Nanobody variants against a Bacillota helix-turn-helix protein

Our target was a DNA-binding helix-turn-helix protein from Bacillota: MIKMDKIEVKFGHRIKELRLKQNISQEELAFRCGLSKNYISDVERGTRNVSLKSIEKIANGFAVNLKELFDFK

The starting nanobody, numbered sequentially along its chain, was: EVQLVESGGGVVQPGRSLRLSCAASGFTISSDHTHWVRQAPGKGLEWIGNIAPDGTTYYNPSLKSLVTISRDDSTNTLYLQMNSLRAEDTAIYYCARFYVPAGSESGEIYWGKGTLVTVSS

Predicted starting complex, target first:
Amino acid sequence: MIKMDKIEVKFGHRIKELRLKQNISQEELAFRCGLSKNYISDVERGTRNVSLKSIEKIANGFAVNLKELFDFK
Amino acid sequence: EVQLVESGGGVVQPGRSLRLSCAASGFTISSDHTHWVRQAPGKGLEWIGNIAPDGTTYYNPSLKSLVTISRDDSTNTLYLQMNSLRAEDTAIYYCARFYVPAGSESGEIYWGKGTLVTVSS
Repeated sequence: MIKMDKIEVKFGHRIKELRLKQNISQEELAFRCGLSKNYISDVERGTRNVSLKSIEKIANGFAVNLKELFDFK
Repeated sequence: EVQLVESGGGVVQPGRSLRLSCAASGFTISSDHTHWVRQAPGKGLEWIGNIAPDGTTYYNPSLKSLVTISRDDSTNTLYLQMNSLRAEDTAIYYCARFYVPAGSESGEIYWGKGTLVTVSS
């Protein structure tokens, strides 16, 4: 039986996956998104409930649409 | 009024070094993260790196061996040292202030007007 992670953890794993795929640091991603580095770090660790506005900023920072951002199960 | 003014650009031969300056006014340069970004002709923005308020620097892994970011708090100035310049380093170079209000998760980016560096063979 597969244990289901909380949505914050699943989202954090996806963000880290995309960031590593683009070969960029948390510092660079934070700058691209207009979000603090600490916020990006918290998001990747799954310890923060991400606001809808922040989700949009993150999609823009990766230059992907929301469908691609949420491409995880 | 927050202003950032880049200088030190120009035409330089391949293999040479160049130091760019970014004079800041309207804020204390050590109070925020400040960044260097470049845009080559026909390309998107490429993040070079930044310096945090405590002086810690972070770099684009692809450029780390070629660049050094430093700051002089007494003159409120950010610097970018570039070594072993190549034609592909031809770009407009911008400095930027990323201001995050206390307790906020997001911030604002204030851009300089840029300085052109042309590496001519």

Every structure and every effect on binding described here was computed, not measured.

The first candidate changed Phe98 to Gln in the binder's CDR3, where the ring had rested against the target's Gly34 and Leu35. Predicted affinity decreased sharply, and no reliable placement on the target emerged. A flexible, polar amide was probably a poor replacement for a broad hydrophobic face against this loop.

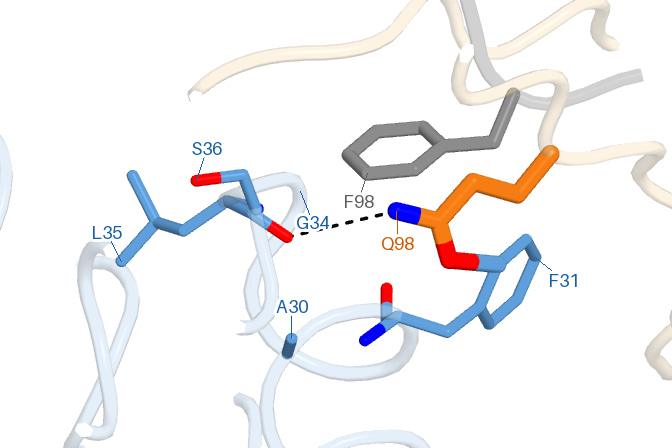
Phe98 to Gln, with the old side chain in gray, the new one in orange, and target residues Ala30, Phe31, Gly34, Leu35 and Ser36 in blue. Each close-up shows one of several predicted models, with close polar atoms joined by dashes; a bond that most other predictions lack is treated as absent in the text.

With the starting design still our baseline, we moved along CDR3 to Ser106 to Thr. The serine had only grazed the target's Gly34, Leu35 and Lys57. The substitution was predicted to impair binding. It left the binder's position uncertain, a result that such light contacts did not explain.

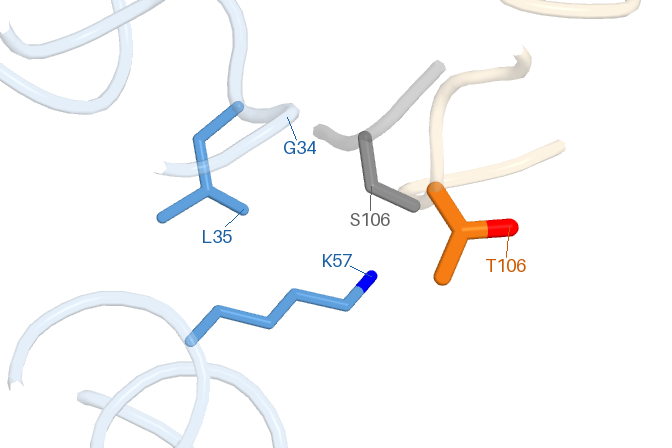
Ser106 to Thr, laid onto the baseline pose beside target residues Gly34, Leu35 and Lys57.

Next came His35 to Glu in CDR1, where the histidine had leaned on the target's Phe31. The calculation disfavored it and gave no dependable pose. A negative charge would likely be costly to bury against a nonpolar ring.

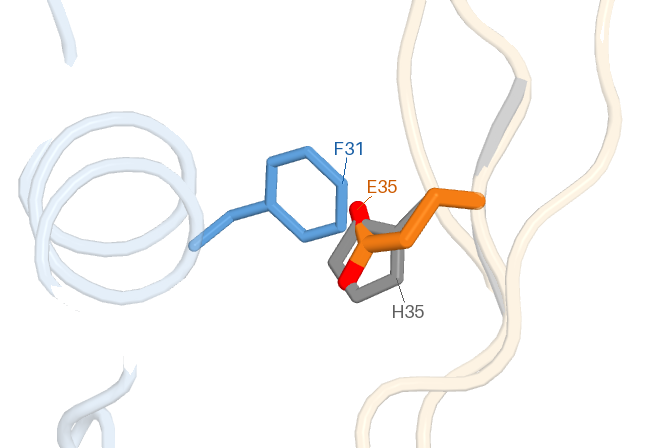
His35 to Glu, superimposed on the baseline pose with the target's Phe31.

His35 to Thr replaced the same neighbor of the target's Phe31 with a small, neutral residue. It was expected to reduce affinity, and the complex was again poorly defined. Charge could not be the problem here, but threonine may have lacked the reach and flat surface of histidine.

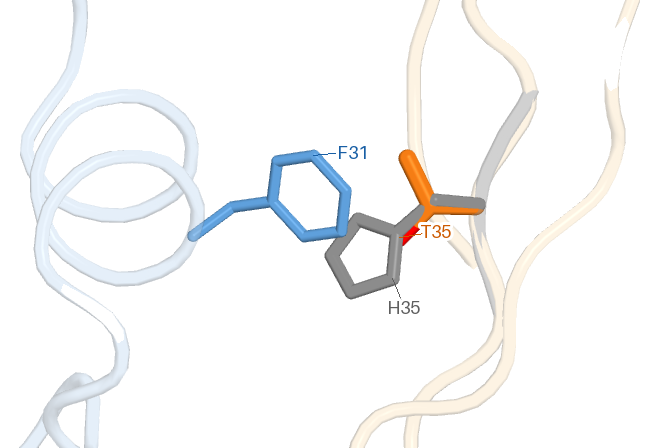
His35 to Thr, laid onto the baseline pose next to the target's Phe31.

In CDR2, Asn50 to Arg altered a residue that had formed a hydrogen bond with the target's Glu27. Predicted affinity decreased, with no convincing arrangement of the two proteins. You might expect arginine to suit a glutamate, but it was perhaps too long for a site where asparagine already reached its partner.

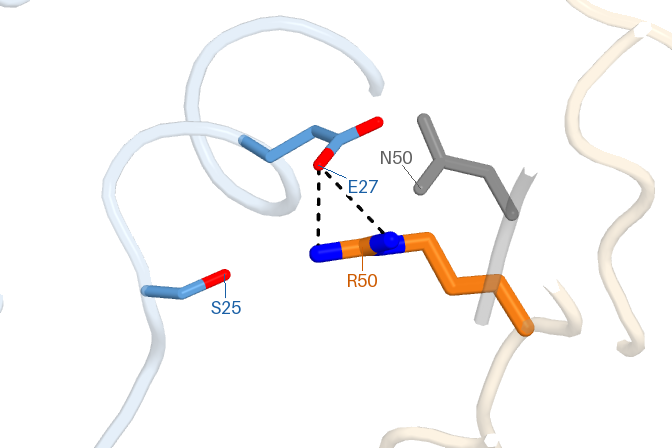
Asn50 to Arg, with target residues Ser25 and Glu27.

Also in CDR2, Tyr58 to Phe removed the hydroxyl from a side chain lying against the target's Glu27. This was predicted to diminish binding, and the pose became unreliable. A wholly nonpolar ring may have been a poorer neighbor for the carboxylate.

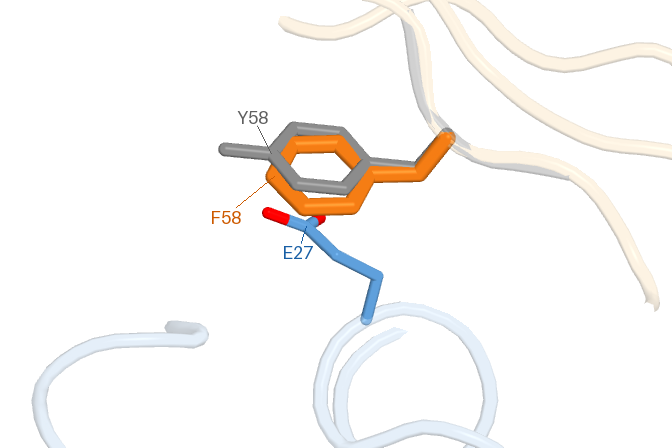
Tyr58 to Phe, overlaid on the baseline pose with the target's Glu27.

Tyr58 to Asn exchanged that same ring beside the target's Glu27 for a short amide. This candidate was predicted to improve binding and became the baseline. Asn58 still lay against Glu27. Together with the phenylalanine result, that suggested a preference for a compact polar group, with no need for a ring.

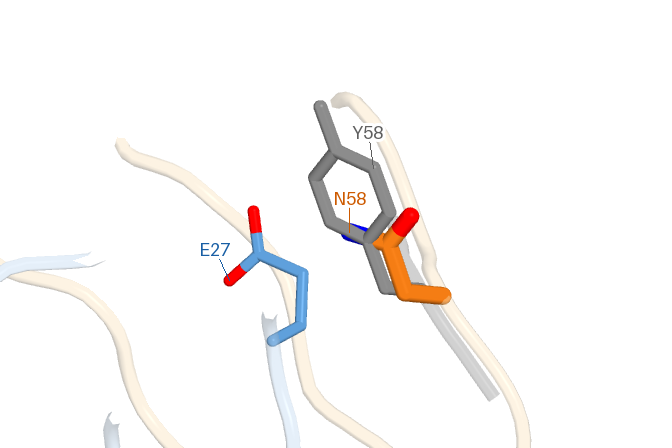
Tyr58 to Asn, beside the target's Glu27.

On the Asn58 baseline, Phe98 to Gln came up again, replacing the ring that covered the target's Gly34 and Leu35. The calculation strongly disfavored it, and no trustworthy pose resulted. The change in CDR2 had apparently done nothing to relieve the dependence on this hydrophobic contact.

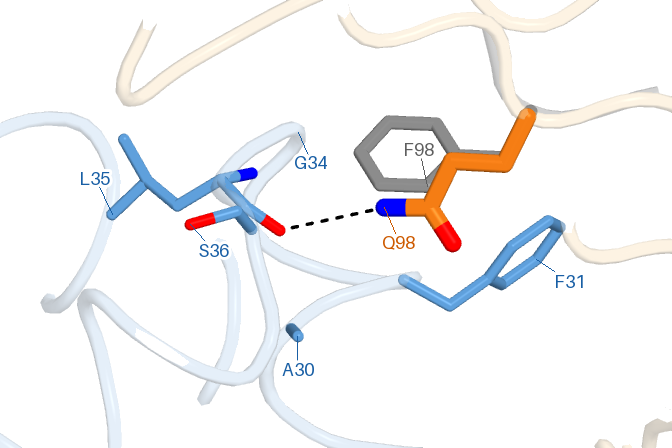
Phe98 to Gln, among target residues Ala30, Phe31, Gly34, Leu35 and Ser36.

Ser106 to Asp put a negative charge where the serine had brushed the target's Gly34, Leu35, Ser36 and Lys57. Predicted affinity was essentially unchanged, so serine stayed. The aspartate did form a salt bridge with Lys57, but the cost of stripping water from both charges may have cancelled the attraction.

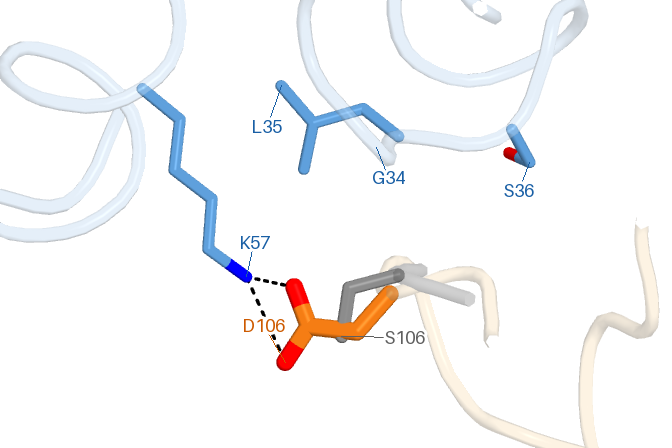
Ser106 to Asp, with target residues Gly34, Leu35, Ser36 and Lys57.

One residue along, Gly107 to Ser added a side chain where the binder's backbone had been hydrogen bonded to the backbone of the target's Gly34. The substitution was expected to reduce affinity. The binder shifted, and Ser107 lost that bond and merely skimmed the target's Ser25 and Glu27. The binder's Ala96 also left the target's Phe31, and its Glu105 lost a salt bridge to the target's Arg48. Serine's side chain seemingly could not be accommodated in the original arrangement.

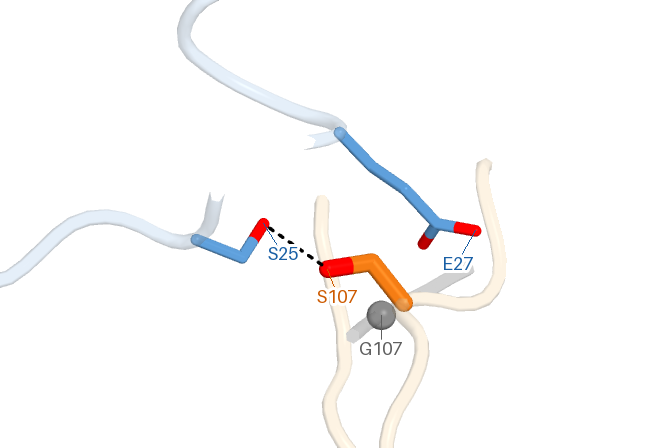
Gly107 to Ser, with the old binder laid onto the new pose near target residues Ser25 and Glu27.

At the base of CDR3, Ala96 to Ser added a hydroxyl to a side chain touching the target's Phe31. The calculation showed no clear preference, and alanine was retained. Ser96 kept the contact, suggesting that either small residue could fit there.

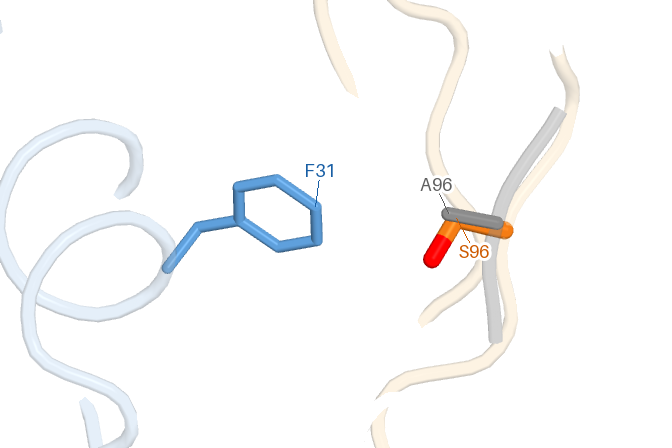
Ala96 to Ser, next to the target's Phe31.

Ser106 to Thr then returned on the Asn58 baseline, where the serine made glancing contact with the target's Gly34, Leu35, Ser36 and Lys57. This time predicted binding stayed about level, and the baseline stood. Threonine lightly touched all of those but Ser36. The contacts did not reveal why the same substitution had fared differently before.

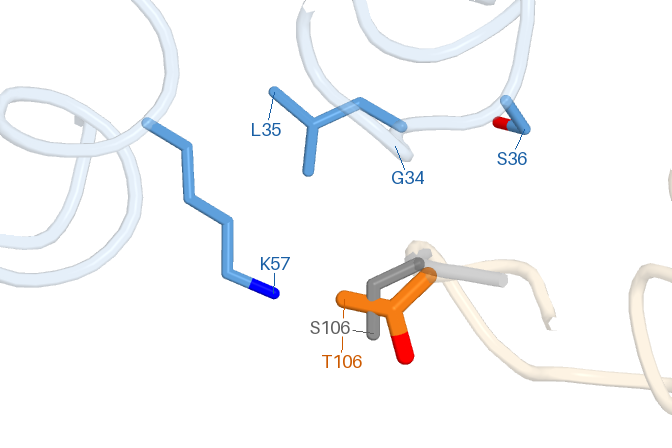
Ser106 to Thr, with target residues Gly34, Leu35, Ser36 and Lys57.

Glu105 to Met changed a CDR3 residue with several partners on the target: it shared a backbone hydrogen bond with Ser36, lay against Tyr39 and formed the salt bridge with Arg48. The substitution was predicted to impair binding, and the binder could no longer be placed with confidence. Methionine could in principle preserve the backbone bond and the packing, so the missing charge was the likeliest cause.

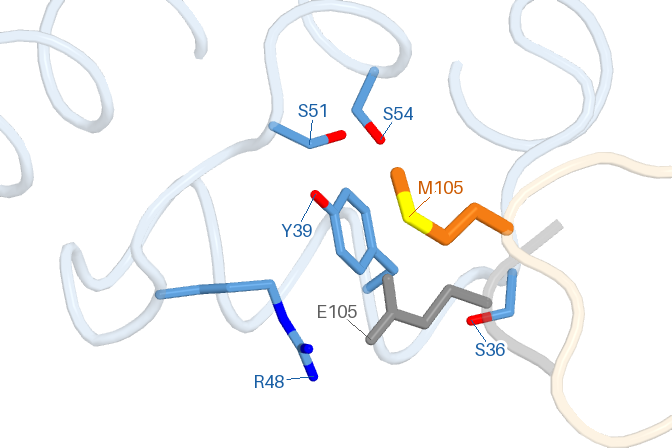
Glu105 to Met, laid onto the baseline pose with target residues including Ser36, Tyr39 and Arg48.

Back in CDR1, His35 to Tyr offered a larger ring where histidine met the target's Phe31. Predicted affinity decreased, and the pose was uncertain. With glutamate, threonine and tyrosine all disfavored, the site appeared to suit histidine's particular size and shape, and aromatic character alone was not enough.

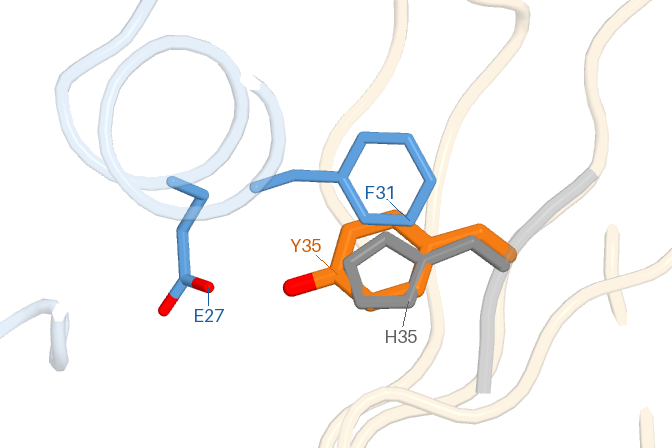
His35 to Tyr, with target residues Glu27 and Phe31.

Gly107 to Ala placed a methyl group on the residue whose backbone paired with the target's Gly34. This candidate was expected to enhance affinity, and it became the baseline, carrying Asn58 with it. Ala107 kept the hydrogen bond and also nestled against Gly34. Nearby, the binder's Phe98 gained contact with the target's Ala30, and its Ser106 gained a hydrogen bond to the target's Lys57. The methyl probably filled a small space and settled the loop, whereas serine's extra hydroxyl had been too bulky or too polar.

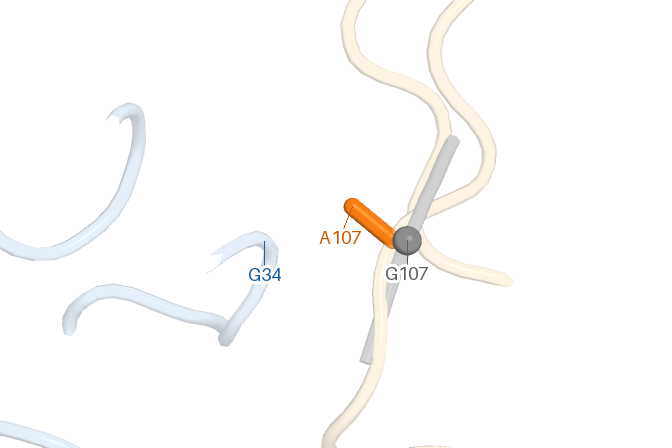
Gly107 to Ala, beside the target's Gly34.

His33 to Arg lengthened a CDR1 side chain that had scarcely reached the target's Glu27. It was predicted to boost binding greatly, and joined Asn58 and Ala107 in the baseline. Arg33 lay along Glu27 and formed a salt bridge with it. Recall that arginine at binder position 50, near the same glutamate, had been disfavored. Position 33 presumably offered the distance and direction that this long side chain needed.

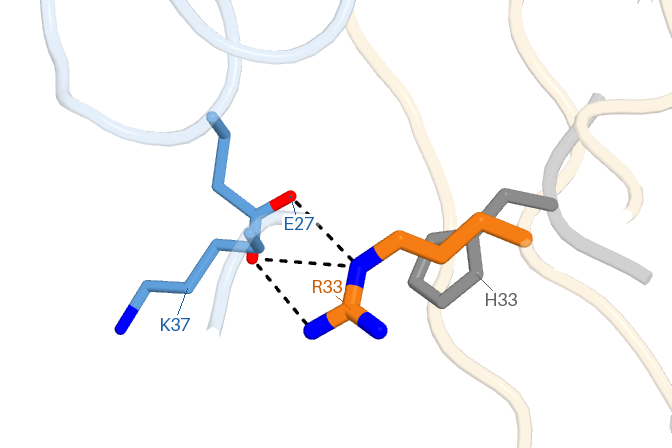
His33 to Arg, with target residues Glu27 and Lys37.

On that baseline, Phe98 to Tyr added a hydroxyl to the ring that now contacted the target's Ala30, Phe31, Gly34 and Leu35. The calculation disfavored it, so phenylalanine remained. Tyr98 made hydrogen bonds to the backbone of Ala30 and Leu35 and still pressed on Phe31, Gly34 and Leu35. However, the binder's Ala107 lost its packing against Gly34, and its Ile109 came away from Phe31. Making room for the hydroxyl seemed to cost more than the new bonds returned.

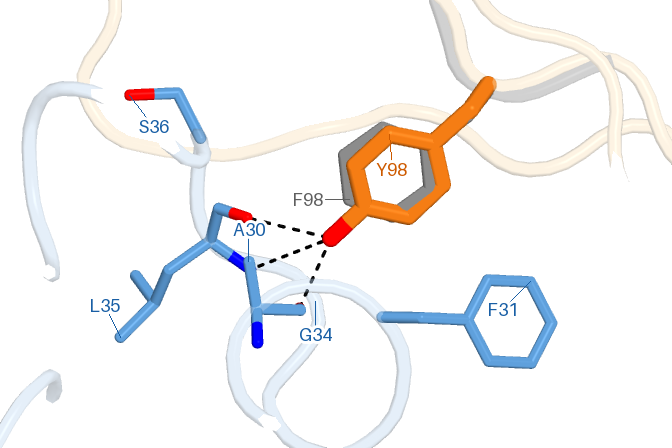
Phe98 to Tyr, among target residues Ala30, Phe31, Gly34, Leu35 and Ser36.

The best design overall combined Tyr58 to Asn, Gly107 to Ala and His33 to Arg. It had a confidently modelled interface and was predicted to bind far better than the start. Its sequence was: EVQLVESGGGVVQPGRSLRLSCAASGFTISSDRTHWVRQAPGKGLEWIGNIAPDGTTNYNPSLKSLVTISRDDSTNTLYLQMNSLRAEDTAIYYCARFYVPAGSESAEIYWGKGTLVTVSS

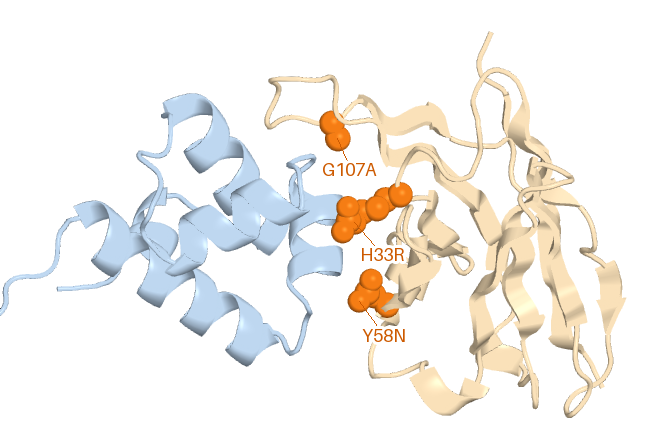
The final complex, with the target in pale blue, the binder in pale orange, and the side chains that differ from the start as orange spheres.

So what did this target want from a binder? Around its Phe31, the predictions favored a snug, largely nonpolar enclosure, built from the binder's His35, Val37, Trp47, Ala96, Phe98, Ile109 and Trp111, of which only positions 35, 96 and 98 were varied. They preferred histidine at 35 and phenylalanine at 98, and accepted alanine or serine at 96. Around the target's Glu27, they favored polar partners matched to the distance: a long, positive arginine at binder position 33 and short asparagines at 50 and 58.

Along the target's loop from Gly34 to Ser36, the predictions favored backbone pairing with CDR3, with a methyl group at binder position 107 and a glutamate at 105 to meet the target's Arg48. Neither replacement for the binder's Ser106 offered an advantage. The changes to avoid, by these calculations, were losing the ring at 98 or the charge at 105, adding a hydroxyl at 98 or 107, and placing arginine at 50 or phenylalanine at 58. An extra hydrogen bond or salt bridge did not guarantee better predicted binding, and the favored substitutions all left the surrounding packing intact.